Client: Which surface of TssD, the type VI secretion tube protein from Spirosomataceae, does our antibody Fv cover?

Consultant: A patch of strand edges, a helix and the loop after it, mixing hydrophobic and polar side chains. Every structure and outcome here is computed, and none is measured.

Client: The target sequence is: MAKAVLDIAGAKYDVLSYSIGYSRGVDSKGRPGGNVQGGELNMTIDAPFTTDLAVQMVNKGHIPIPTGTITISKSEEDGGKLKDIIFTDGFLTGYSESFSAFGGDNITLGITIHAQKIKNGEAEQVNDWPVDTYK

The starting Fv is: VH: EVQLVESGGGLVQPGGSLRLSCAASEITISDYWMRWVRQAPGKGLEWVSDIFTNGYISYADSVKGRFSISRDNSKNTMYLQMSDLRAEDTAVYYCARGSPVPYYIFDVWGQGTTVTVSS VL: DIQMTQSPASLSASVGDRVTISCQASQDIGIFLNWYQHKPGRAPKLLIFDASTLHTGVPSRFSGSGSGTHFTLTISSLQPEDIATYYCLQSFRLPGTFGGGTKVEIK

The predicted pose of the binder on its target:
Amino acid sequence: MAKAVLDIAGAKYDVLSYSIGYSRGVDSKGRPGGNVQGGELNMTIDAPFTTDLAVQMVNKGHIPIPTGTITISKSEEDGGKLKDIIFTDGFLTGYSESFSAFGGDNITLGITIHAQKIKNGEAEQVNDWPVDTYK
Amino acid sequence: EVQLVESGGGLVQPGGSLRLSCAASEITISDYWMRWVRQAPGKGLEWVSDIFTNGYISYADSVKGRFSISRDNSKNTMYLQMSDLRAEDTAVYYCARGSPVPYYIFDVWGQGTTVTVSS
Amino acid sequence: DIQMTQSPASLSASVGDRVTISCQASQDIGIFLNWYQHKPGRAPKLLIFDASTLHTGVPSRFSGSGSGTHFTLTISSLQPEDIATYYCLQSFRLPGTFGGGTKVEIK
Repeated sequence: MAKAVLDIAGAKYDVLSYSIGYSRGVDSKGRPGGNVQGGELNMTIDAPFTTDLAVQMVNKGHIPIPTGTITISKSEEDGGKLKDIIFTDGFLTGYSESFSAFGGDNITLGITIHAQKIKNGEAEQVNDWPVDTYK
Repeated sequence: EVQLVESGGGLVQPGGSLRLSCAASEITISDYWMRWVRQAPGKGLEWVSDIFTNGYISYADSVKGRFSISRDNSKNTMYLQMSDLRAEDTAVYYCARGSPVPYYIFDVWGQGTTVTVSS
Repeated sequence: DIQMTQSPASLSASVGDRVTISCQASQDIGIFLNWYQHKPGRAPKLLIFDASTLHTGVPSRFSGSGSGTHFTLTISSLQPEDIATYYCLQSFRLPGTFGGGTKVEIK
């Protein structure tokens, strides 16, 4: 069974699901044009016992996460890695927390990350952000 | 107790090279954001370089192209390879362990190793 | 770059005195300022983070205050072991910027 783990600067989270999508506009003659859009990384993660991501979102959202990696693998034991998603200067731009009284572990987090650079396997998207907006 | 110990400092001529080491005990350095900071004589502390858990690396502009940070996880040791050394690189060099999101603090430091660049 | 200016550069005080050290940021950094103590030949030590939160094991005679651009570290009753250089570090923009330091000595 495939498994996904998020590592953000030394903090690790079990990823229950993720999505990332890309798009490109077309001109009036139907020709593709412009820069690729999208690349926001959306995740549902198993809730930690701490409030670290809530603090990051609410109090420290102006500080980008310097780097993070989602590792998708076939098996935890043999490191049958399927791919990495690696981001640099990632901002936490969405945070939701869901609780359910049913079942075992009852809290999951939904998070959204927009990054200056994101590499999805071999595909790399770089956003041309003014350096002085976050460094 | 968690300890970081720097070594490899010494006297070197301008243009020369040195490799500094930061050995860790009671922690695995690959689990942490790690940093080099230096202090020139009579000056304040200055950030030099970071290495993150996924291997992402950043450098201060003053050392880009001349210094290279790395780690050897089998030896639980971080390195700073310094090349094309200049007088302004004379300093005590410290390694430090960083906290993860959201605190951005460095709570464990080594005692430092001294690098002197002079003719 | 965010510049951090500490004052005074050095001071001398008697044991038991109240000592105040200032740190000024070149722009609004909220509460995102840390204080470190550094004794020659020793590892730097974290005292205070997020302007006013005392790090574990730090004596209660140390306190921090401020927000925005002006911050202070206060030692309510100076002890002989407090001889050191004190540094502020902004944590608002990575990698952070240290102040120039304040050397504290006993008269």

Consultant: HC and LC mark heavy- and light-chain residues, numbered sequentially along each chain; unmarked residues are the target's. CDR-H2 meets the strands at D7, T67 and T69, while CDR-H3 and the light chain surround the helix and K60 loop. Each mutant is compared with the working design, our best so far.

Client: Say whether HC P102Y + LC R93Q hurts or helps binding.

Consultant: It hurts, by prediction. HC P102 packs against D52, V55 and Q56 and hydrogen-bonds to K60 through its backbone. Tyrosine, perhaps too bulky there, meets T50 instead, and the pose shifts. LC position 93 trades K135 for I63.

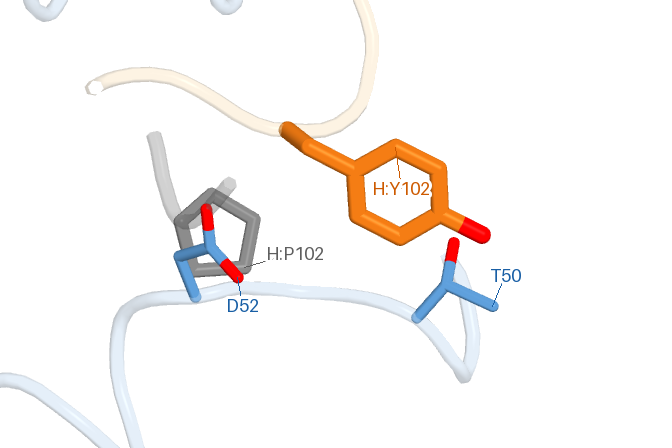
HC P102Y near target T50 and D52, with the old side chain gray and overlaid on the new pose, the new one orange and the target blue. Here and below, any dashes link polar atoms that lie close in one sampled model; the text counts only contacts that most of the models share.

Client: Does HC T53S + LC S91T + LC L94N cost us anything?

Consultant: Yes, a large predicted loss. HC S53 keeps the D7 hydrogen bond and adds one to the G10 backbone, but gives up A9 packing. LC T91 still only grazes I63, and polar LC N94 loses leucine's grip on I63 and P66. Lost hydrophobic contact may be responsible.

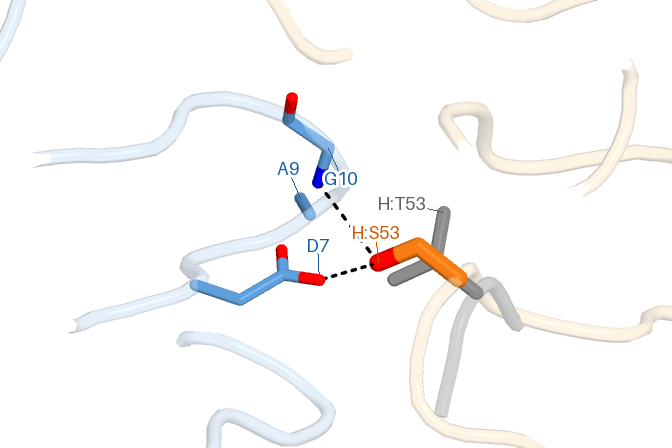
HC T53S beside target D7, A9 and G10.

Client: Does HC F52Q + HC Y103E + LC L94P improve binding, or is it a liability?

Consultant: A serious predicted liability, with no reliable pose. HC F52 and LC L94 both rest on P66, so the mutant probably uncovers that nonpolar ring from both sides.

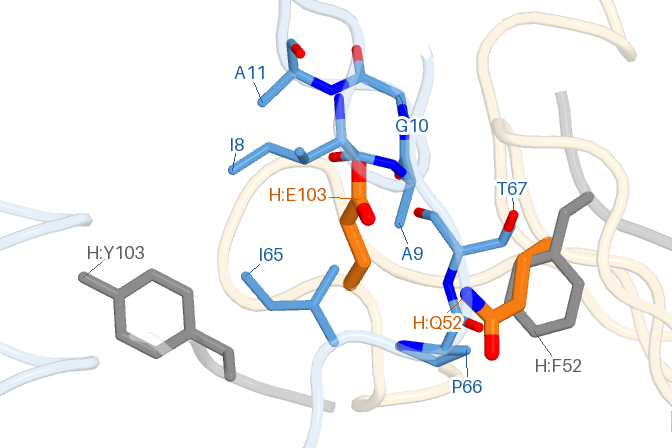
HC F52Q + HC Y103E overlaid near target A9, P66 and T67.

Client: What's the likely effect of HC T53L + HC P100E + HC V101I?

Consultant: Likely a large loss; no convincing complex emerges. Leucine cannot make the hydrogen bond from HC T53 to D7. HC P100 only brushes A9 and A11, while HC V101 packs against Q56 and I65. Their effects cannot be separated.

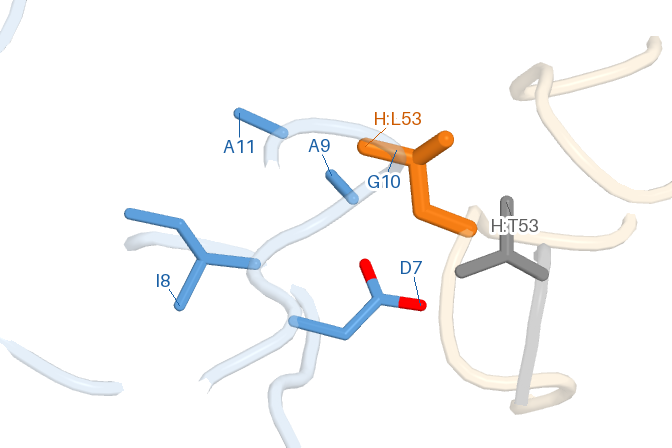
HC T53L overlaid near target D7 and A9.

Client: Does HC Y103E + LC D50Q + LC F92S hurt or help?

Consultant: It is predicted to hurt badly, leaving the pose uncertain. The mutations remove LC D50's salt bridge to K60 and LC F92's ring against H62, and may put an acid near D52.

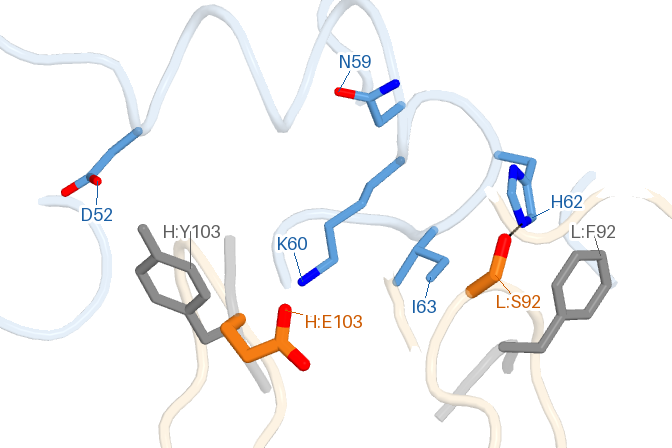
LC F92S + HC Y103E with target D52, K60 and H62.

Client: Is there a cost to LC F32L + LC D50S + LC F92P?

Consultant: Yes, a steep predicted one, without a dependable pose. Both rings covering H62 go, along with the K60 salt bridge, plausibly leaving that loop unsupported.

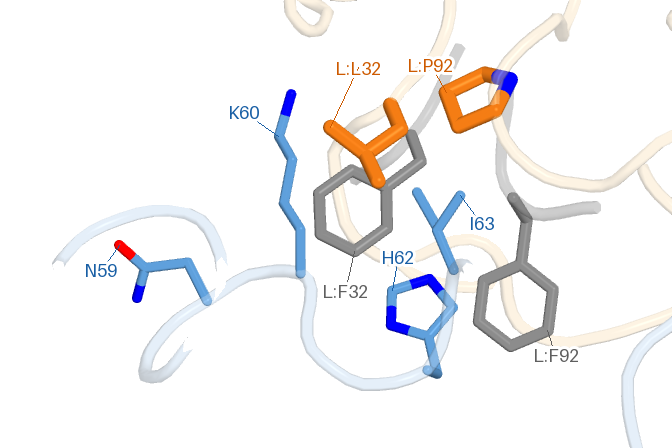
LC F32L + LC F92P overlaid near target K60 and H62.

Client: Is HC Y103N + LC F32I an improvement or a liability?

Consultant: A major liability in the model, which cannot place it confidently. HC Y103 only skims D52 and K60, whereas LC F32 lies against K60 and H62. Branched isoleucine may be a poor substitute for that flat face.

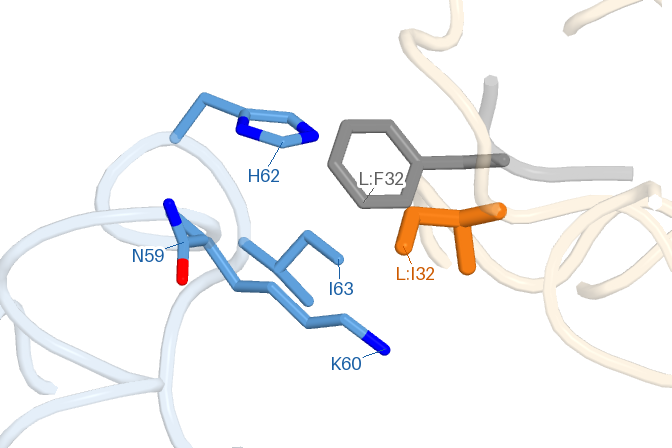
LC F32I overlaid near target K60 and H62.

Client: What should we expect from HC F52V + LC F92T?

Consultant: Expect much weaker binding, with no settled pose. The shorter side chains probably cannot reach what the rings cover: P66 and T67 for HC F52, H62 for LC F92.

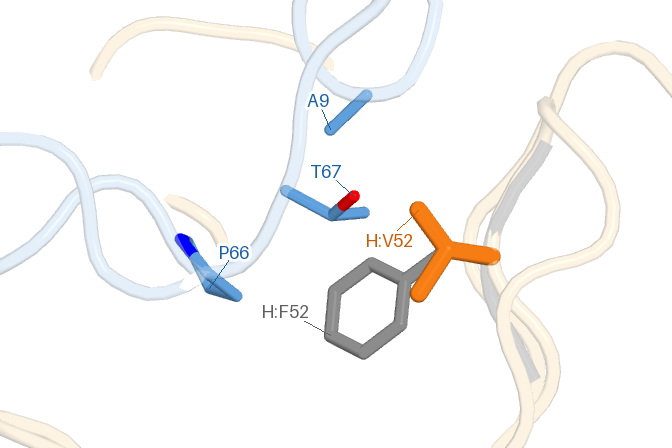
HC F52V with target A9, P66 and T67.

Client: Say whether HC V101I + LC R93G + LC L94Y hurts or helps.

Consultant: It helps, by prediction, and becomes the working design. HC I101 leaves Q56 and I65 for I8, LC G93 gives up K135, and LC Y94 keeps the P66 contact. HC W33 gains A9, HC P100 gains A11 and LC F32 gains V55, though HC Y104's hydrogen bond to Q56 goes. Better hydrophobic packing may explain it, but no single mutation earns the credit.

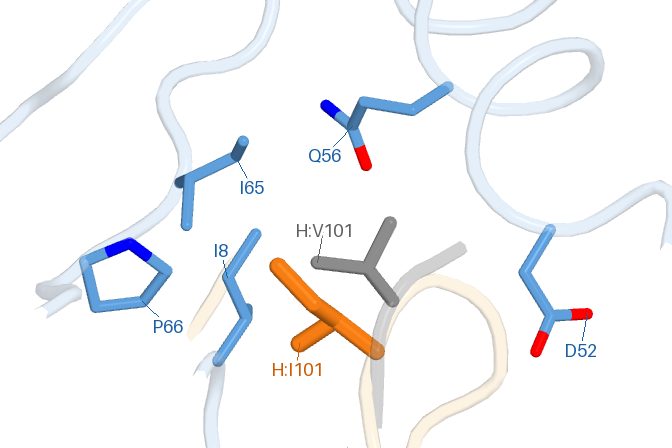
HC V101I among target I8, Q56 and I65.

Client: Does HC W33Y + LC F32Y + LC F92V cost us binding?

Consultant: Yes, heavily in the prediction, and the pose is unresolved. HC W33 covers A9, LC F32 covers V55, N59 and K60, and LC F92 covers K60 and I63. Two smaller side chains and an added hydroxyl may spoil that fit.

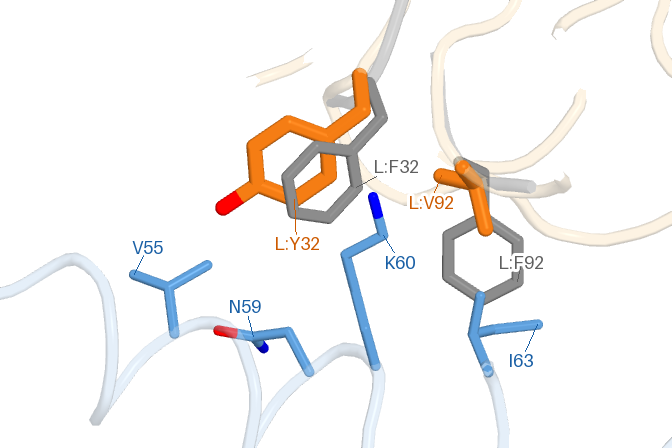
LC F32Y + LC F92V overlaid near target V55, K60 and I63.

Client: Is HC P100G + HC I101P + HC P102E a gain or a liability?

Consultant: A predicted liability. HC G100 loses A11, HC P101 loses I8, and HC E102 only grazes D52, dropping proline's V55 and K60 contacts. Moving the prolines probably reshapes CDR-H3.

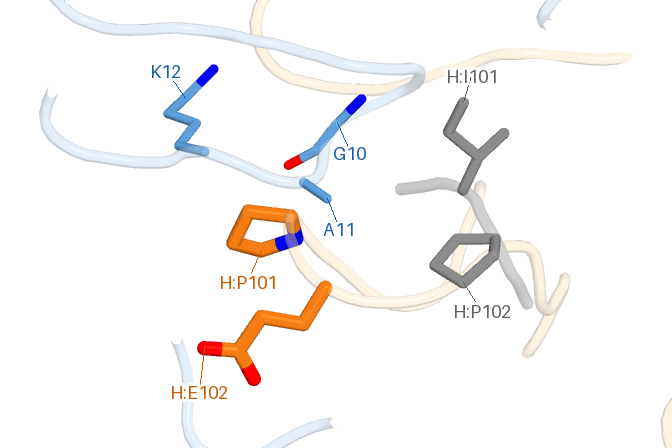
HC I101P + HC P102E near target G10, A11 and K12.

Client: What's the likely effect of HC I101V + HC Y103K + LC Y94R?

Consultant: Likely a large loss, with no trustworthy pose. Valine shortens the side chain touching I8, and charged residues replace the rings on V55 and P66, which probably suits those nonpolar partners poorly.

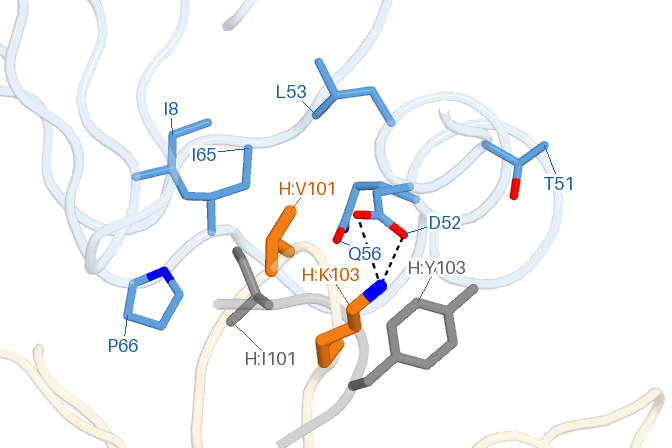
HC I101V + HC Y103K with target I8, D52 and I65.

Client: Does HC P100R + LC F92M hurt or help?

Consultant: It is predicted to help, and is the new working design. HC position 100 trades A11 packing for a salt bridge to D52. LC M92 retains phenylalanine's K60 and I63 packing and backbone hydrogen bond to K60, while HC I101 gains A9. The charge pair is the likeliest reason, though it is not isolated.

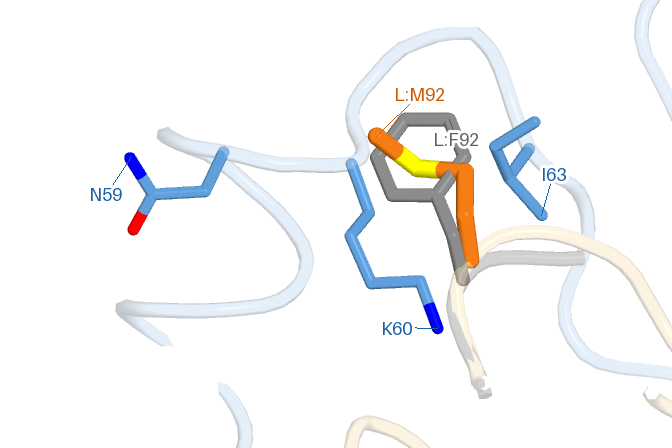
LC F92M beside target N59, K60 and I63.

Client: Do we lose anything with HC I101P + HC P102E + LC M92L?

Consultant: Yes, predicted binding drops. HC P101 keeps A9 but loses I8 and P66. HC E102 loses V55 and sits close to D52, where like charges should repel. LC L92 keeps its packing but loses the K60 hydrogen bond.

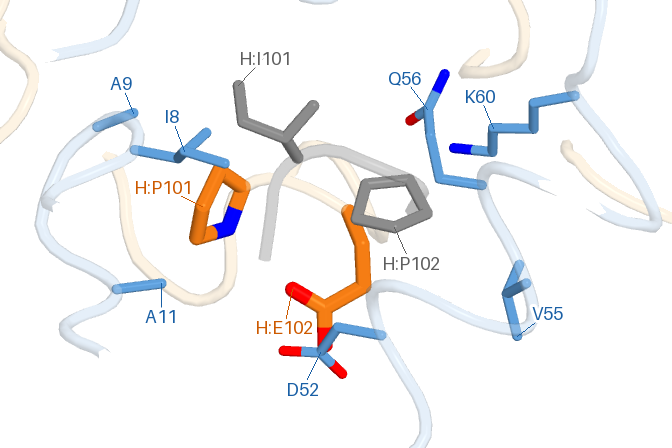
HC I101P + HC P102E among target I8, A9, D52 and V55.

Client: Does HC Y56F + HC G98D + HC I101L improve binding, or is it a liability?

Consultant: A large predicted liability. HC F56 still covers T67 and T88, but HC L101 keeps only I8, losing A9 and P66. HC D98 makes no lasting contact, yet replacing glycine may distort the loop. HC Y103 also leaves V55, and LC M92 loses its K60 hydrogen bond.

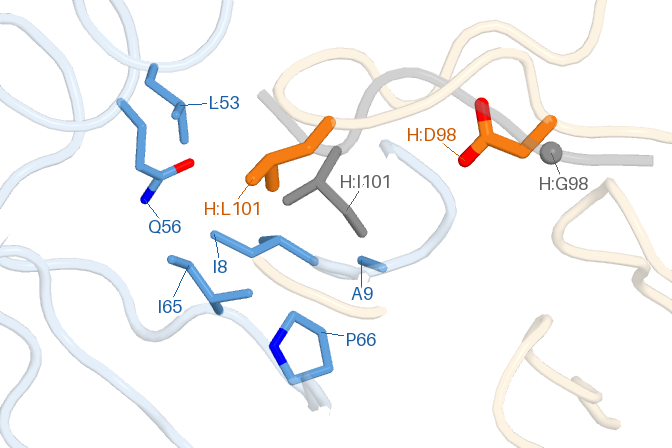
HC I101L + HC G98D with target I8, A9 and P66.

Client: What is HC F52Y + LC S91R likely to do?

Consultant: Likely weaken binding greatly; no firm pose results. Tyrosine adds a hydroxyl where HC F52 fits against A9, P66 and T67. Arginine brings bulk and positive charge where LC S91's backbone binds K60. Either could be responsible.

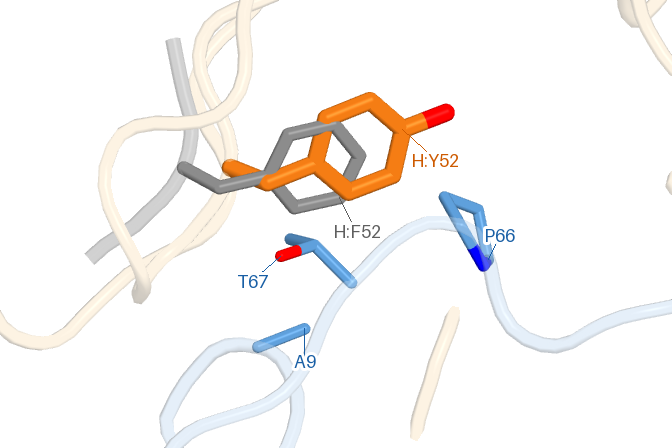
HC F52Y overlaid near target A9, P66 and T67.

Client: Say whether HC Y56L + HC Y103L hurts or helps.

Consultant: It hurts sharply in the prediction, leaving no credible pose. HC Y56 lies over T67 and T88, and HC Y103 over V55. Leucine is hydrophobic but may lack the rings' reach.

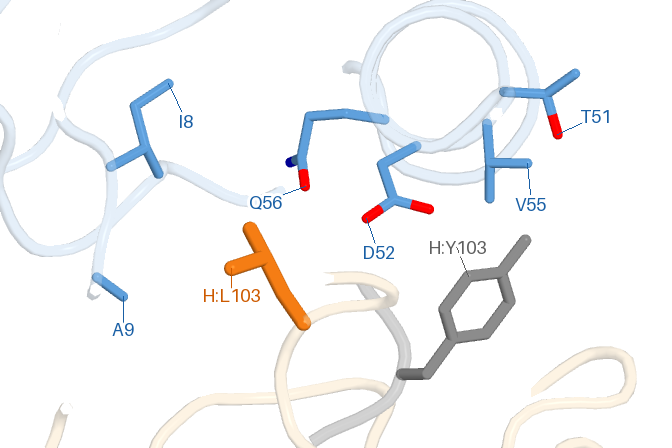
HC Y103L overlaid near target D52, V55 and Q56.

Client: Which design comes out best?

Consultant: The one carrying HC P100R + HC V101I + LC F92M + LC R93G + LC L94Y. It is predicted to bind far better than the start, with a confidently modelled interface.

Its sequence is: VH: EVQLVESGGGLVQPGGSLRLSCAASEITISDYWMRWVRQAPGKGLEWVSDIFTNGYISYADSVKGRFSISRDNSKNTMYLQMSDLRAEDTAVYYCARGSRIPYYIFDVWGQGTTVTVSS VL: DIQMTQSPASLSASVGDRVTISCQASQDIGIFLNWYQHKPGRAPKLLIFDASTLHTGVPSRFSGSGSGTHFTLTISSLQPEDIATYYCLQSMGYPGTFGGGTKVEIK

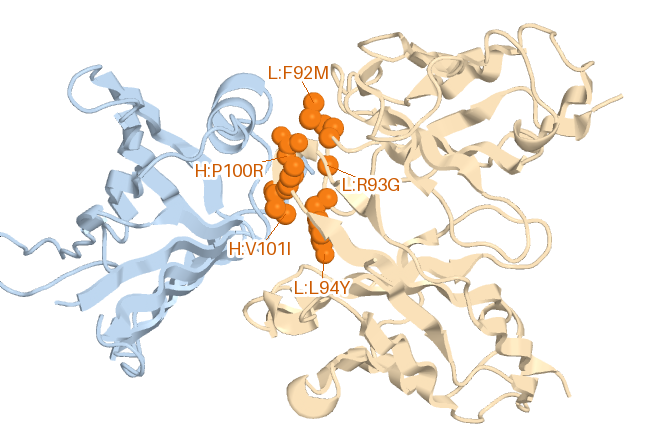
The final complex, target pale blue and binder pale orange, with changed side chains as orange spheres.

Client: So what does this target want?

Consultant: The predictions favor hydrophobic cover of I8, A9 and P66 by HC W33, HC F52, HC I101 and LC Y94. Beside that, HC T53 and HC N54 supply hydrogen bonds to D7, T67 and T69, with an aromatic at HC position 56 over T67 and T88. The helix suits arginine at HC position 100 opposite D52, and compact HC P102 and aromatic HC Y103 against V55. K60 takes backbone hydrogen bonds and packing from LC F32 and LC M92.

Since the mutations come in groups, individual preferences remain inferences. The predictions argue against acids near D52, charges on the nonpolar patches, rearranging HC positions 101 and 102 around a shifted proline, and small or polar replacements for the packing rings.